# Designing a minibinder for an Ostreococcus isochorismatase-like protein

The surface this binder covers combines a short helix, neighbouring strands and nearby loops, and it is rich in arginine. It belongs to an isochorismatase-like domain-containing protein from Ostreococcus, and the binder is a helical miniprotein of 92 residues. All structures and binding changes here are computed predictions, not experimental observations.

Target sequence: MNRADKIDPASPRLHVWVCDIQEKFSSAVAGFDHVAHNTSTMLRAIDAMQSGWGTRVIMTEQVPEKLGPTVASVRDAARAVAGARRHRVSKTAFSMYDVGKAFVGRNSLDEAPVRHVVVGLEAHVCVVQTVLDLLANEPNGVVYVCVDAVSSIRLEDRAVALRRMERAGAILTCTESVVFEMMGDANHPQFRAVSKIVREGATNKPTDCAPLPSI

Starting binder: SKYKLDQLWNDDKPNLKELDEEDIIKIIKAAFGEGSESYEKAKKIFLEYKKKGKTVAEFIEKIEKELGADAVDALDQKMVHFVLEQEKKEKQ

The predicted pose of the binder on its target:
């Protein structure tokens, strides 16, 4: 049996929540370049999969007149996801769920569960509040957090937030695990295209800043 | 059994006839400004597609093609605003 915590290609409903990966955070957030790089690589891999997944990409910008837009690499990757409903909205609430609930659509308990994958900034502010709201308000959903694609200005705040989200019932994972769980099998028709994107992402990781710490 | 605007807007199955026309025109007006070229084009597409029984997804796809991705973002932003205002009125 598949465990409840695995992304299952036989039940292909995925929401990717891209939280506030904005230009003005780039100099302040620990590991910002890793968050942006891993997020864009995951989105490009999802695009290359060309699957019949019910994919939705929900991207928020916190007060973009102050914090600037989502960085181009992430914005462009999100817009390019083939077959996905794609949403980019600004917010003043810290939780993405305030505006993002308008995009989740119908999700009755009679349907396959939605897999909510959350990435972005800041882990202990907007991300954690989004995760807690999803866990509280989306009972036919499973919530994942990509630890290699979330961060905070201070790394100790990231560490606390990750423990809090996991204790609340979110599944800590990484961007590569999401991609390969969606694929399910190396015989997938798009395996070579997806693997190429993942390998190039691993080769091209930012080298001029410290990597995000393990958890 | 009642479907709110956000559920209809984001489901691939409902056609535009299920949407309240007055609400959608308000959203288009808020997104583009009454009298603008974008407003007139979006309103025309909505009314035409509604008459033909097209889906919301087909409407959004046509808007993106004719007006660009930024226009779709503007519609989404104003749809969210509309839904949140309705929720405030429903909290009592």

Each round makes several substitutions in the parent, the best design so far. Substitutions are always in the binder, and target residues are identified as such.

## Round 1

In the starting binder, Q7 grazes target R106, loop residue D11 forms a salt bridge with that arginine, and E87 pairs with target K101. What does Q7->E/D11->F/E87->V do to binding?

It sharply impairs predicted binding, leaving no reliable pose. Trading two paired carboxylates for hydrophobic side chains probably suits this basic surface poorly. The parent stays.

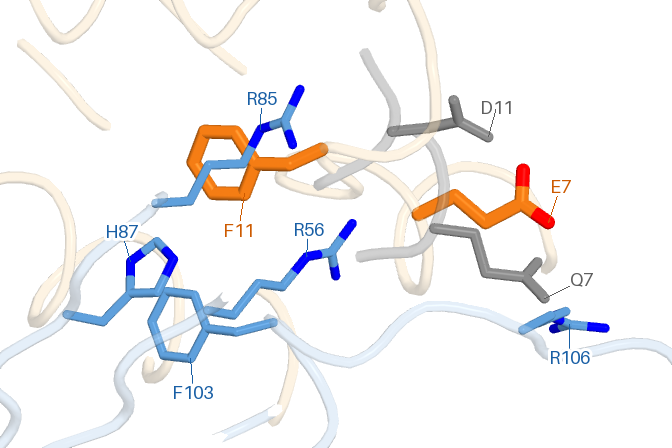
D11->F and Q7->E near target R56, R85 and R106, with old side chains gray, new ones orange and target residues blue. The close-ups each come from a single predicted structure, whose polar contacts are dashed; a bond that most other predictions lack is treated as absent in the text.

## Round 2

Binder N10, in helix 1, hydrogen-bonds to target R56 and the backbone of target A102. In helix 5, D73 pairs with target R79, and V80 rests on target V99 and F103. What happens to binding in the N10->M/D73->N/V80->A variant?

Predicted binding falls steeply, and the variant finds no convincing placement. Methionine cannot reproduce the amide's hydrogen bonds and N73 lacks a charge, so either may contribute. The variant is dropped.

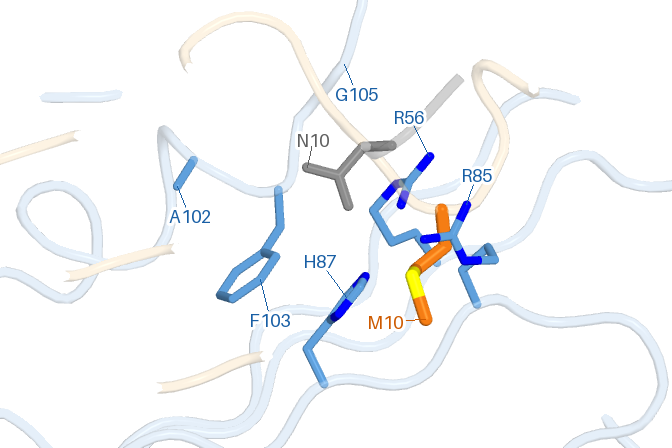
N10->M near target R56, A102 and F103, with the variant laid onto the parent's pose.

## Round 3

Along binder helix 5, A69 brushes target R79, M79 lies against target A102 and F103, and V80 meets target V99 and F103. Could A69->L/M79->I/V80->A weaken the interaction?

Unlikely; it is predicted to strengthen it, and this becomes the parent. L69 packs against target R79, I79 keeps target F103, and A80 retains both of valine's partners. Binder V83 and E87 gain packing on target A102 and K101 respectively, while Q77 loses target V89. More compact side chains may let the helix settle closer, though no substitution is isolated.

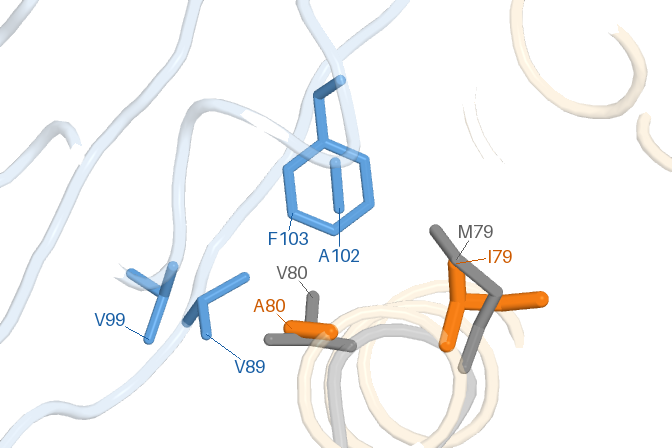
V80->A and M79->I beside target V89, V99, A102 and F103.

## Round 4

Binder loop residues K4 and P14 make no lasting target contact, while L84 in helix 5 leans on target D98. Is K4->R/P14->N/L84->N harmful or helpful to the complex?

Helpful, by prediction, and all three are carried forward. N84 hydrogen-bonds to target D98, including its backbone, and to target K101, while binder N10 gains packing on target G105. R4 and N14 stay clear of the target. The likeliest explanation is that an amide suits these charged neighbours better than leucine does.

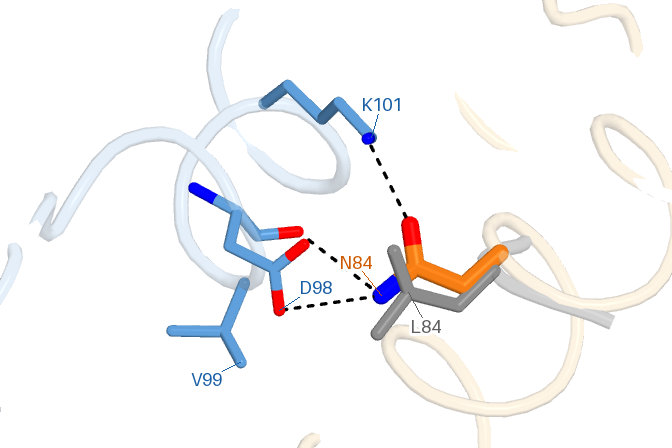
L84->N beside target D98, V99 and K101.

## Round 5

Binder N10 bonds to target R56 and A102, D12 pairs with target R85, and D76 hydrogen-bonds to target H87 while touching target F103. Should you prioritize N10->L/D12->A/D76->E when choosing binders to make?

No; expected binding drops greatly, with no dependable pose, so the parent stands. Leucine and alanine remove polar groups, and glutamate may reach too far to keep the histidine bond.

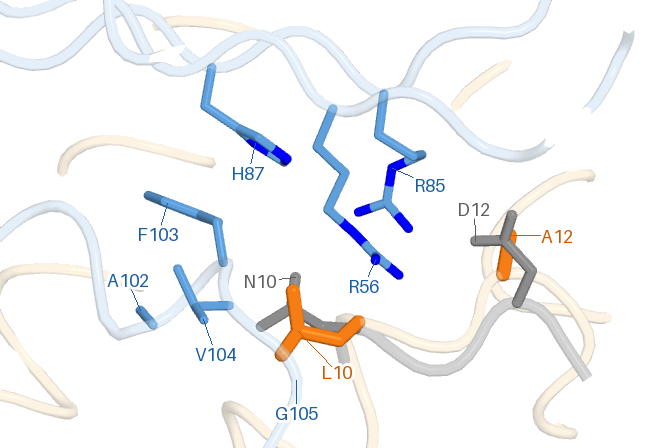
N10->L and D12->A near target R56, R85, A102 and F103.

## Round 6

Binder I60, in helix 4, skims target R85. L69 packs against target R79, D70 pairs with that arginine, and V83 touches target A102. What does I60->F/L69->A/D70->S/V83->A do to binding?

It badly impairs modelled binding, and the parent is kept. No trustworthy pose emerges, so the cause is uncertain, but the lost salt bridge, the smaller side chain at 83 and the added bulk at 60 are all candidates.

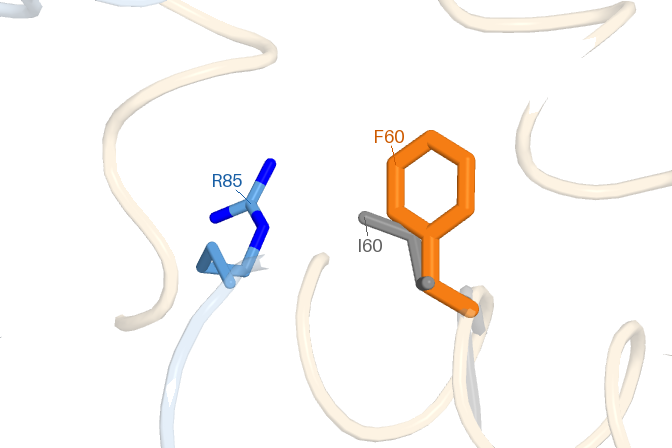
I60->F beside target R85, with the variant laid onto the parent's pose.

## Round 7

Binder K62 has no steady partner, Q77 hydrogen-bonds to the side chain and backbone of target S90, and A80 sits on target V99 and F103. What happens to binding with K62->E/Q77->N/A80->V?

It is predicted to go far down, so the parent remains. E62 makes no contact, and N77 only grazes target R88, apparently too short to reach the serine. V80 meets target A102 and F103, while binder I79 loses that phenylalanine. Binder N10 loses packing and a hydrogen bond with target R56, which now pairs with binder D12.

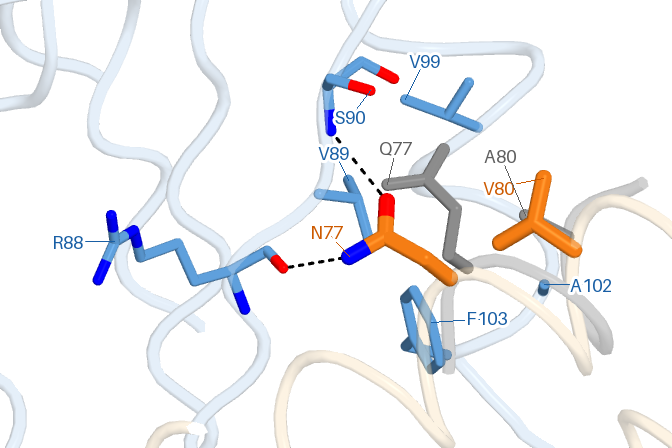
A80->V and Q77->N near target R88, S90, V99 and F103.

## Round 8

Binder D6 rests on target A102, D73 pairs with target R79 and packs on target R88, and E87 pairs with target K101. Could D6->N/D73->E/E87->K weaken the interaction?

Yes, the predicted weakening is large, and the variant is discarded. N6 adds hydrogen bonds to the backbone of target K101 and V104, and E73 pairs with both arginines. However, K87 puts a positive charge beside target K101, and this switch from attraction to repulsion plausibly outweighs the gains.

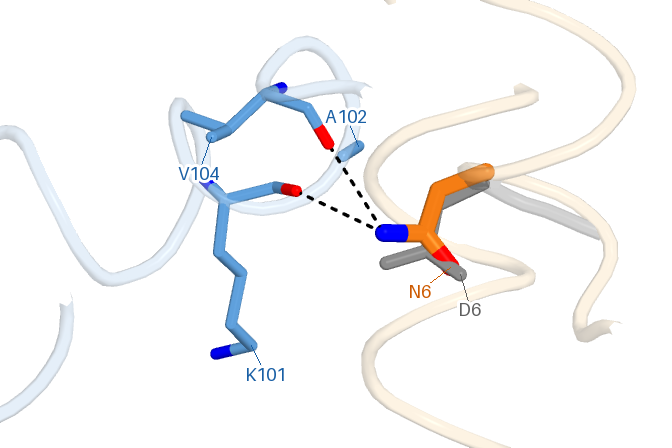
D6->N beside target K101, A102 and V104.

## Round 9

Binder E64 pairs with target R86, V83 touches target A102, and N84 hydrogen-bonds to target D98 and K101. Is E64->R/V83->Q/N84->L harmful or helpful?

Very harmful in the model, so the parent holds. R64 and Q83 have no steady partners, and L84 only brushes target D98. The binder shifts, gaining contacts with target R106 but losing the bond from D76 to target H87. Giving up contacts on two helices at once probably lets it slide.

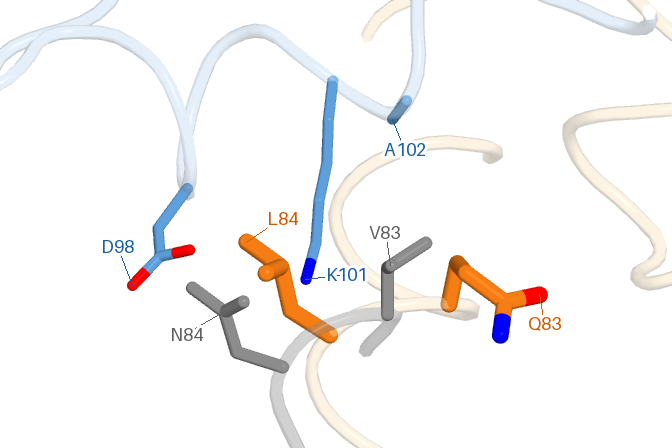
N84->L and V83->Q near target D98, K101 and A102.

## Round 10

Binder L69 lies against target R79, A80 against target V99 and F103, and N84 bonds to target D98 and K101. Should you prioritize L69->A/A80->V/N84->L, which restores three starting residues?

No; predicted binding falls, though less severely than in the previous round, and the parent stays. V80 keeps the same partners, but A69 and L84 only skim theirs. The missing hydrogen bonds at 84 offer the clearest explanation.

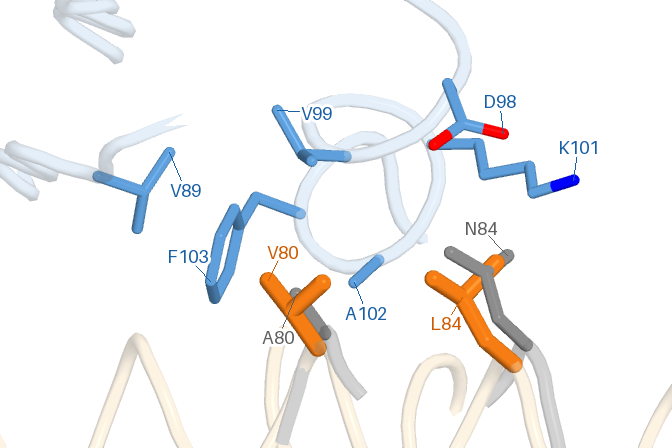
A80->V and N84->L near target D98, V99, K101 and F103.

## Round 11

Binder I60 grazes target R85, E64 pairs with target R86, and Q77 bonds to target S90. What does I60->R/E64->F/Q77->L do to binding?

It greatly impairs computed binding and yields no credible pose. Likely reasons are the positive charge added near target arginines and the loss of polar groups at 64 and 77. The parent is unchanged.

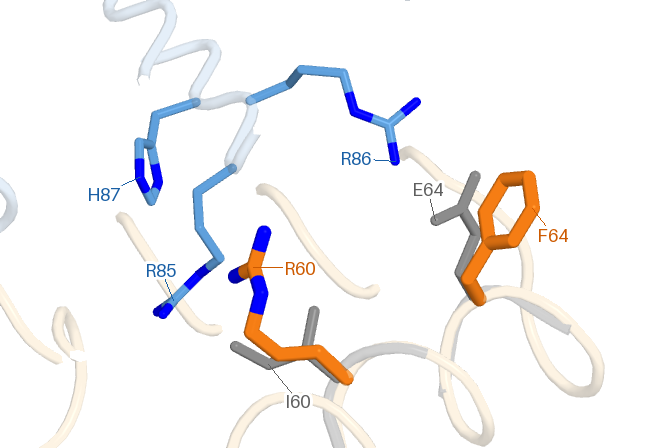
I60->R and E64->F near target R85, R86 and H87, with the variant laid onto the parent's pose.

## Round 12

Binder D11 now just brushes target R56, I60 skims target R85, and D76 sits against target H87 and F103, hydrogen-bonding to the histidine. What happens to binding with D11->S/I60->Q/D76->S?

It is expected to fall sharply, with no reliable placement, and the variant is set aside. D76 has the most to lose. Both longer glutamate and shorter serine appear in much poorer variants, hinting that aspartate's reach matters.

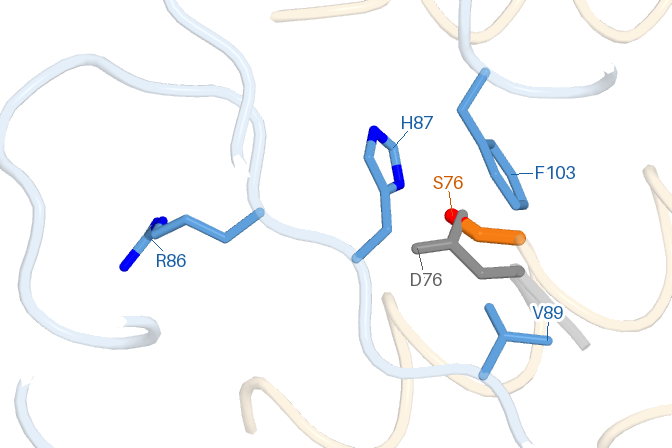
D76->S near target H87, V89 and F103, with the variant laid onto the parent's pose.

## Round 13

Binder N10 bonds to target R56 and A102, A80 rests on target V99 and F103, and V83 touches target A102. Could N10->R/A80->V/V83->Y weaken the interaction?

Yes, and greatly according to the model, so the parent stays. R10 keeps a backbone bond to target R56 and reaches target V104 and E138. V80 keeps its partners, and Y83 bonds to target K101. Yet binder I79 loses target F103, and N84 loses its bonds to target K101 and the D98 backbone. The larger side chains seem to displace existing contacts.

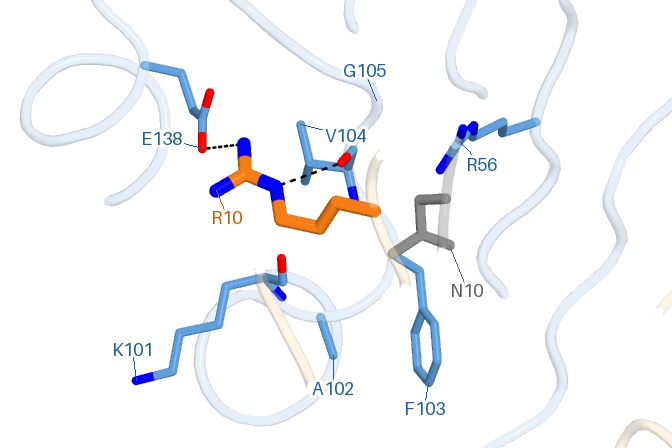
N10->R near target R56, A102, V104 and E138.

## Round 14

Binder D6 touches target A102, I79 packs against target F103, and A80 meets target V99 and F103. Is D6->L/I79->A/A80->L harmful or helpful?

Strongly harmful, by prediction, and the parent is retained. L6 still touches target A102, but A79 makes no steady contact and L80 merely grazes target V99 and A102. New salt bridges to target R85 and R106 do not compensate. Alanine is probably too short at 79 and leucine too bulky at 80.

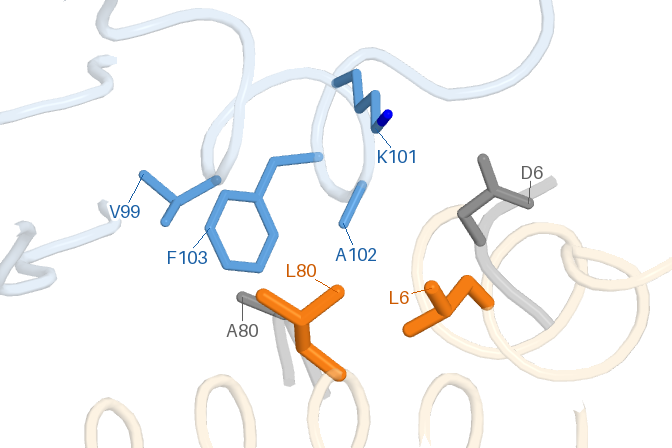
A80->L and D6->L near target V99, A102 and F103.

## Round 15

Binder L5, E18 and Q86 have no lasting target contact, while L69 packs against target R79. Should you prioritize L5->F/E18->Q/L69->A/Q86->K?

Yes; predicted binding rises, and this becomes the parent. None of the new residues steadily touches the target, and binder D73 loses its salt bridge to target R79, so the contacts do not explain the gain. Leucine at 69 appears dispensable, which points to positions 80 and 84 for the decline in round 10.

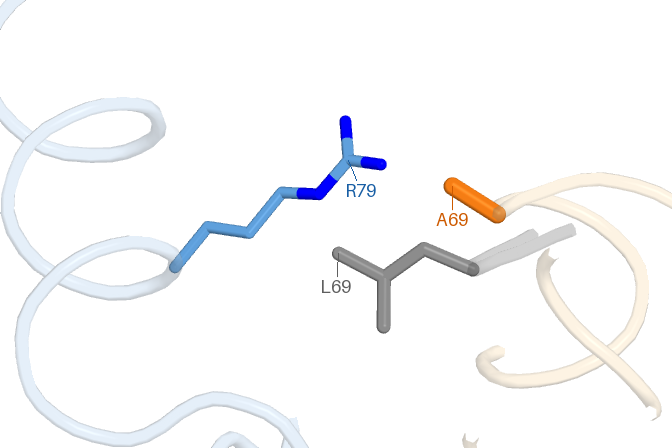
L69->A beside target R79.

## Round 16

Binder Q7 and A69 have no steady partners, and E64 now pairs with target R79. What does Q7->E/E64->Y/A69->R do to binding?

It severely impairs predicted binding, so the parent stands. The binder adopts a different pose, with Y64 on target K101 and A102, R69 reaching target K101, N107 and E138, and E7 without a partner. Removing an acid and adding an arginine near target R79 may disfavor the original placement.

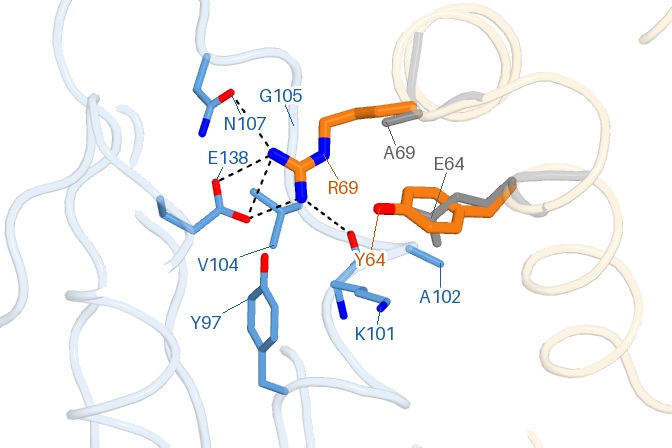
A69->R and E64->Y near target K101, A102, N107 and E138, with the old binder laid onto the new pose.

## What this target wants

The best design comes from round 15 and is predicted to bind far better than the start, with a confidently modelled interface. It carries K4->R/L5->F/P14->N/E18->Q/M79->I/V80->A/L84->N/Q86->K.

Final binder: SKYRFDQLWNDDKNNLKQLDEEDIIKIIKAAFGEGSESYEKAKKIFLEYKKKGKTVAEFIEKIEKELGADAVDALDQKIAHFVNEKEKKEKQ

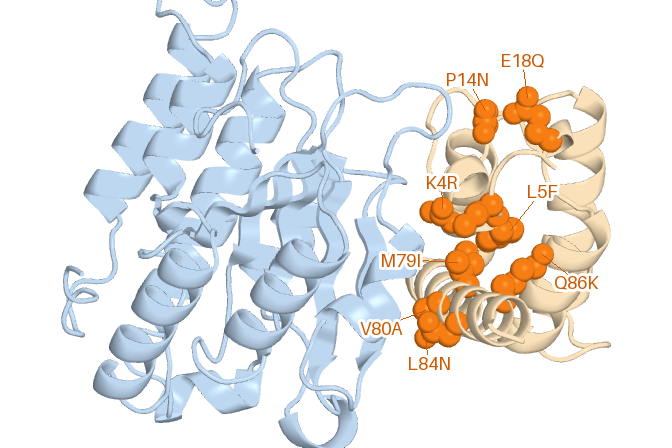
The final complex, with the target pale blue, the binder pale orange and side chains that differ from the start as orange spheres.

Because substitutions always come in groups, these preferences are inferences. The predictions favor a compact hydrophobic centre on binder helix 5, with isoleucine at 79, alanine at 80 and valine at 83 covering target V99, A102 and F103.

Around that centre, they favor polar side chains of the appropriate length: binder N10 for target R56 and the A102 backbone, D76 for target H87, Q77 for target S90, and N84 for target D98 and K101. Acids suit the basic rim, where binder D6, D12, E64, D73 and E87 meet the target's arginines and K101.

The predictions argue against extra bulk at binder positions 80 and 83, hydrophobic replacements for the amides at 10, 77 and 84, and positive charges in place of the acids at 64 and 87.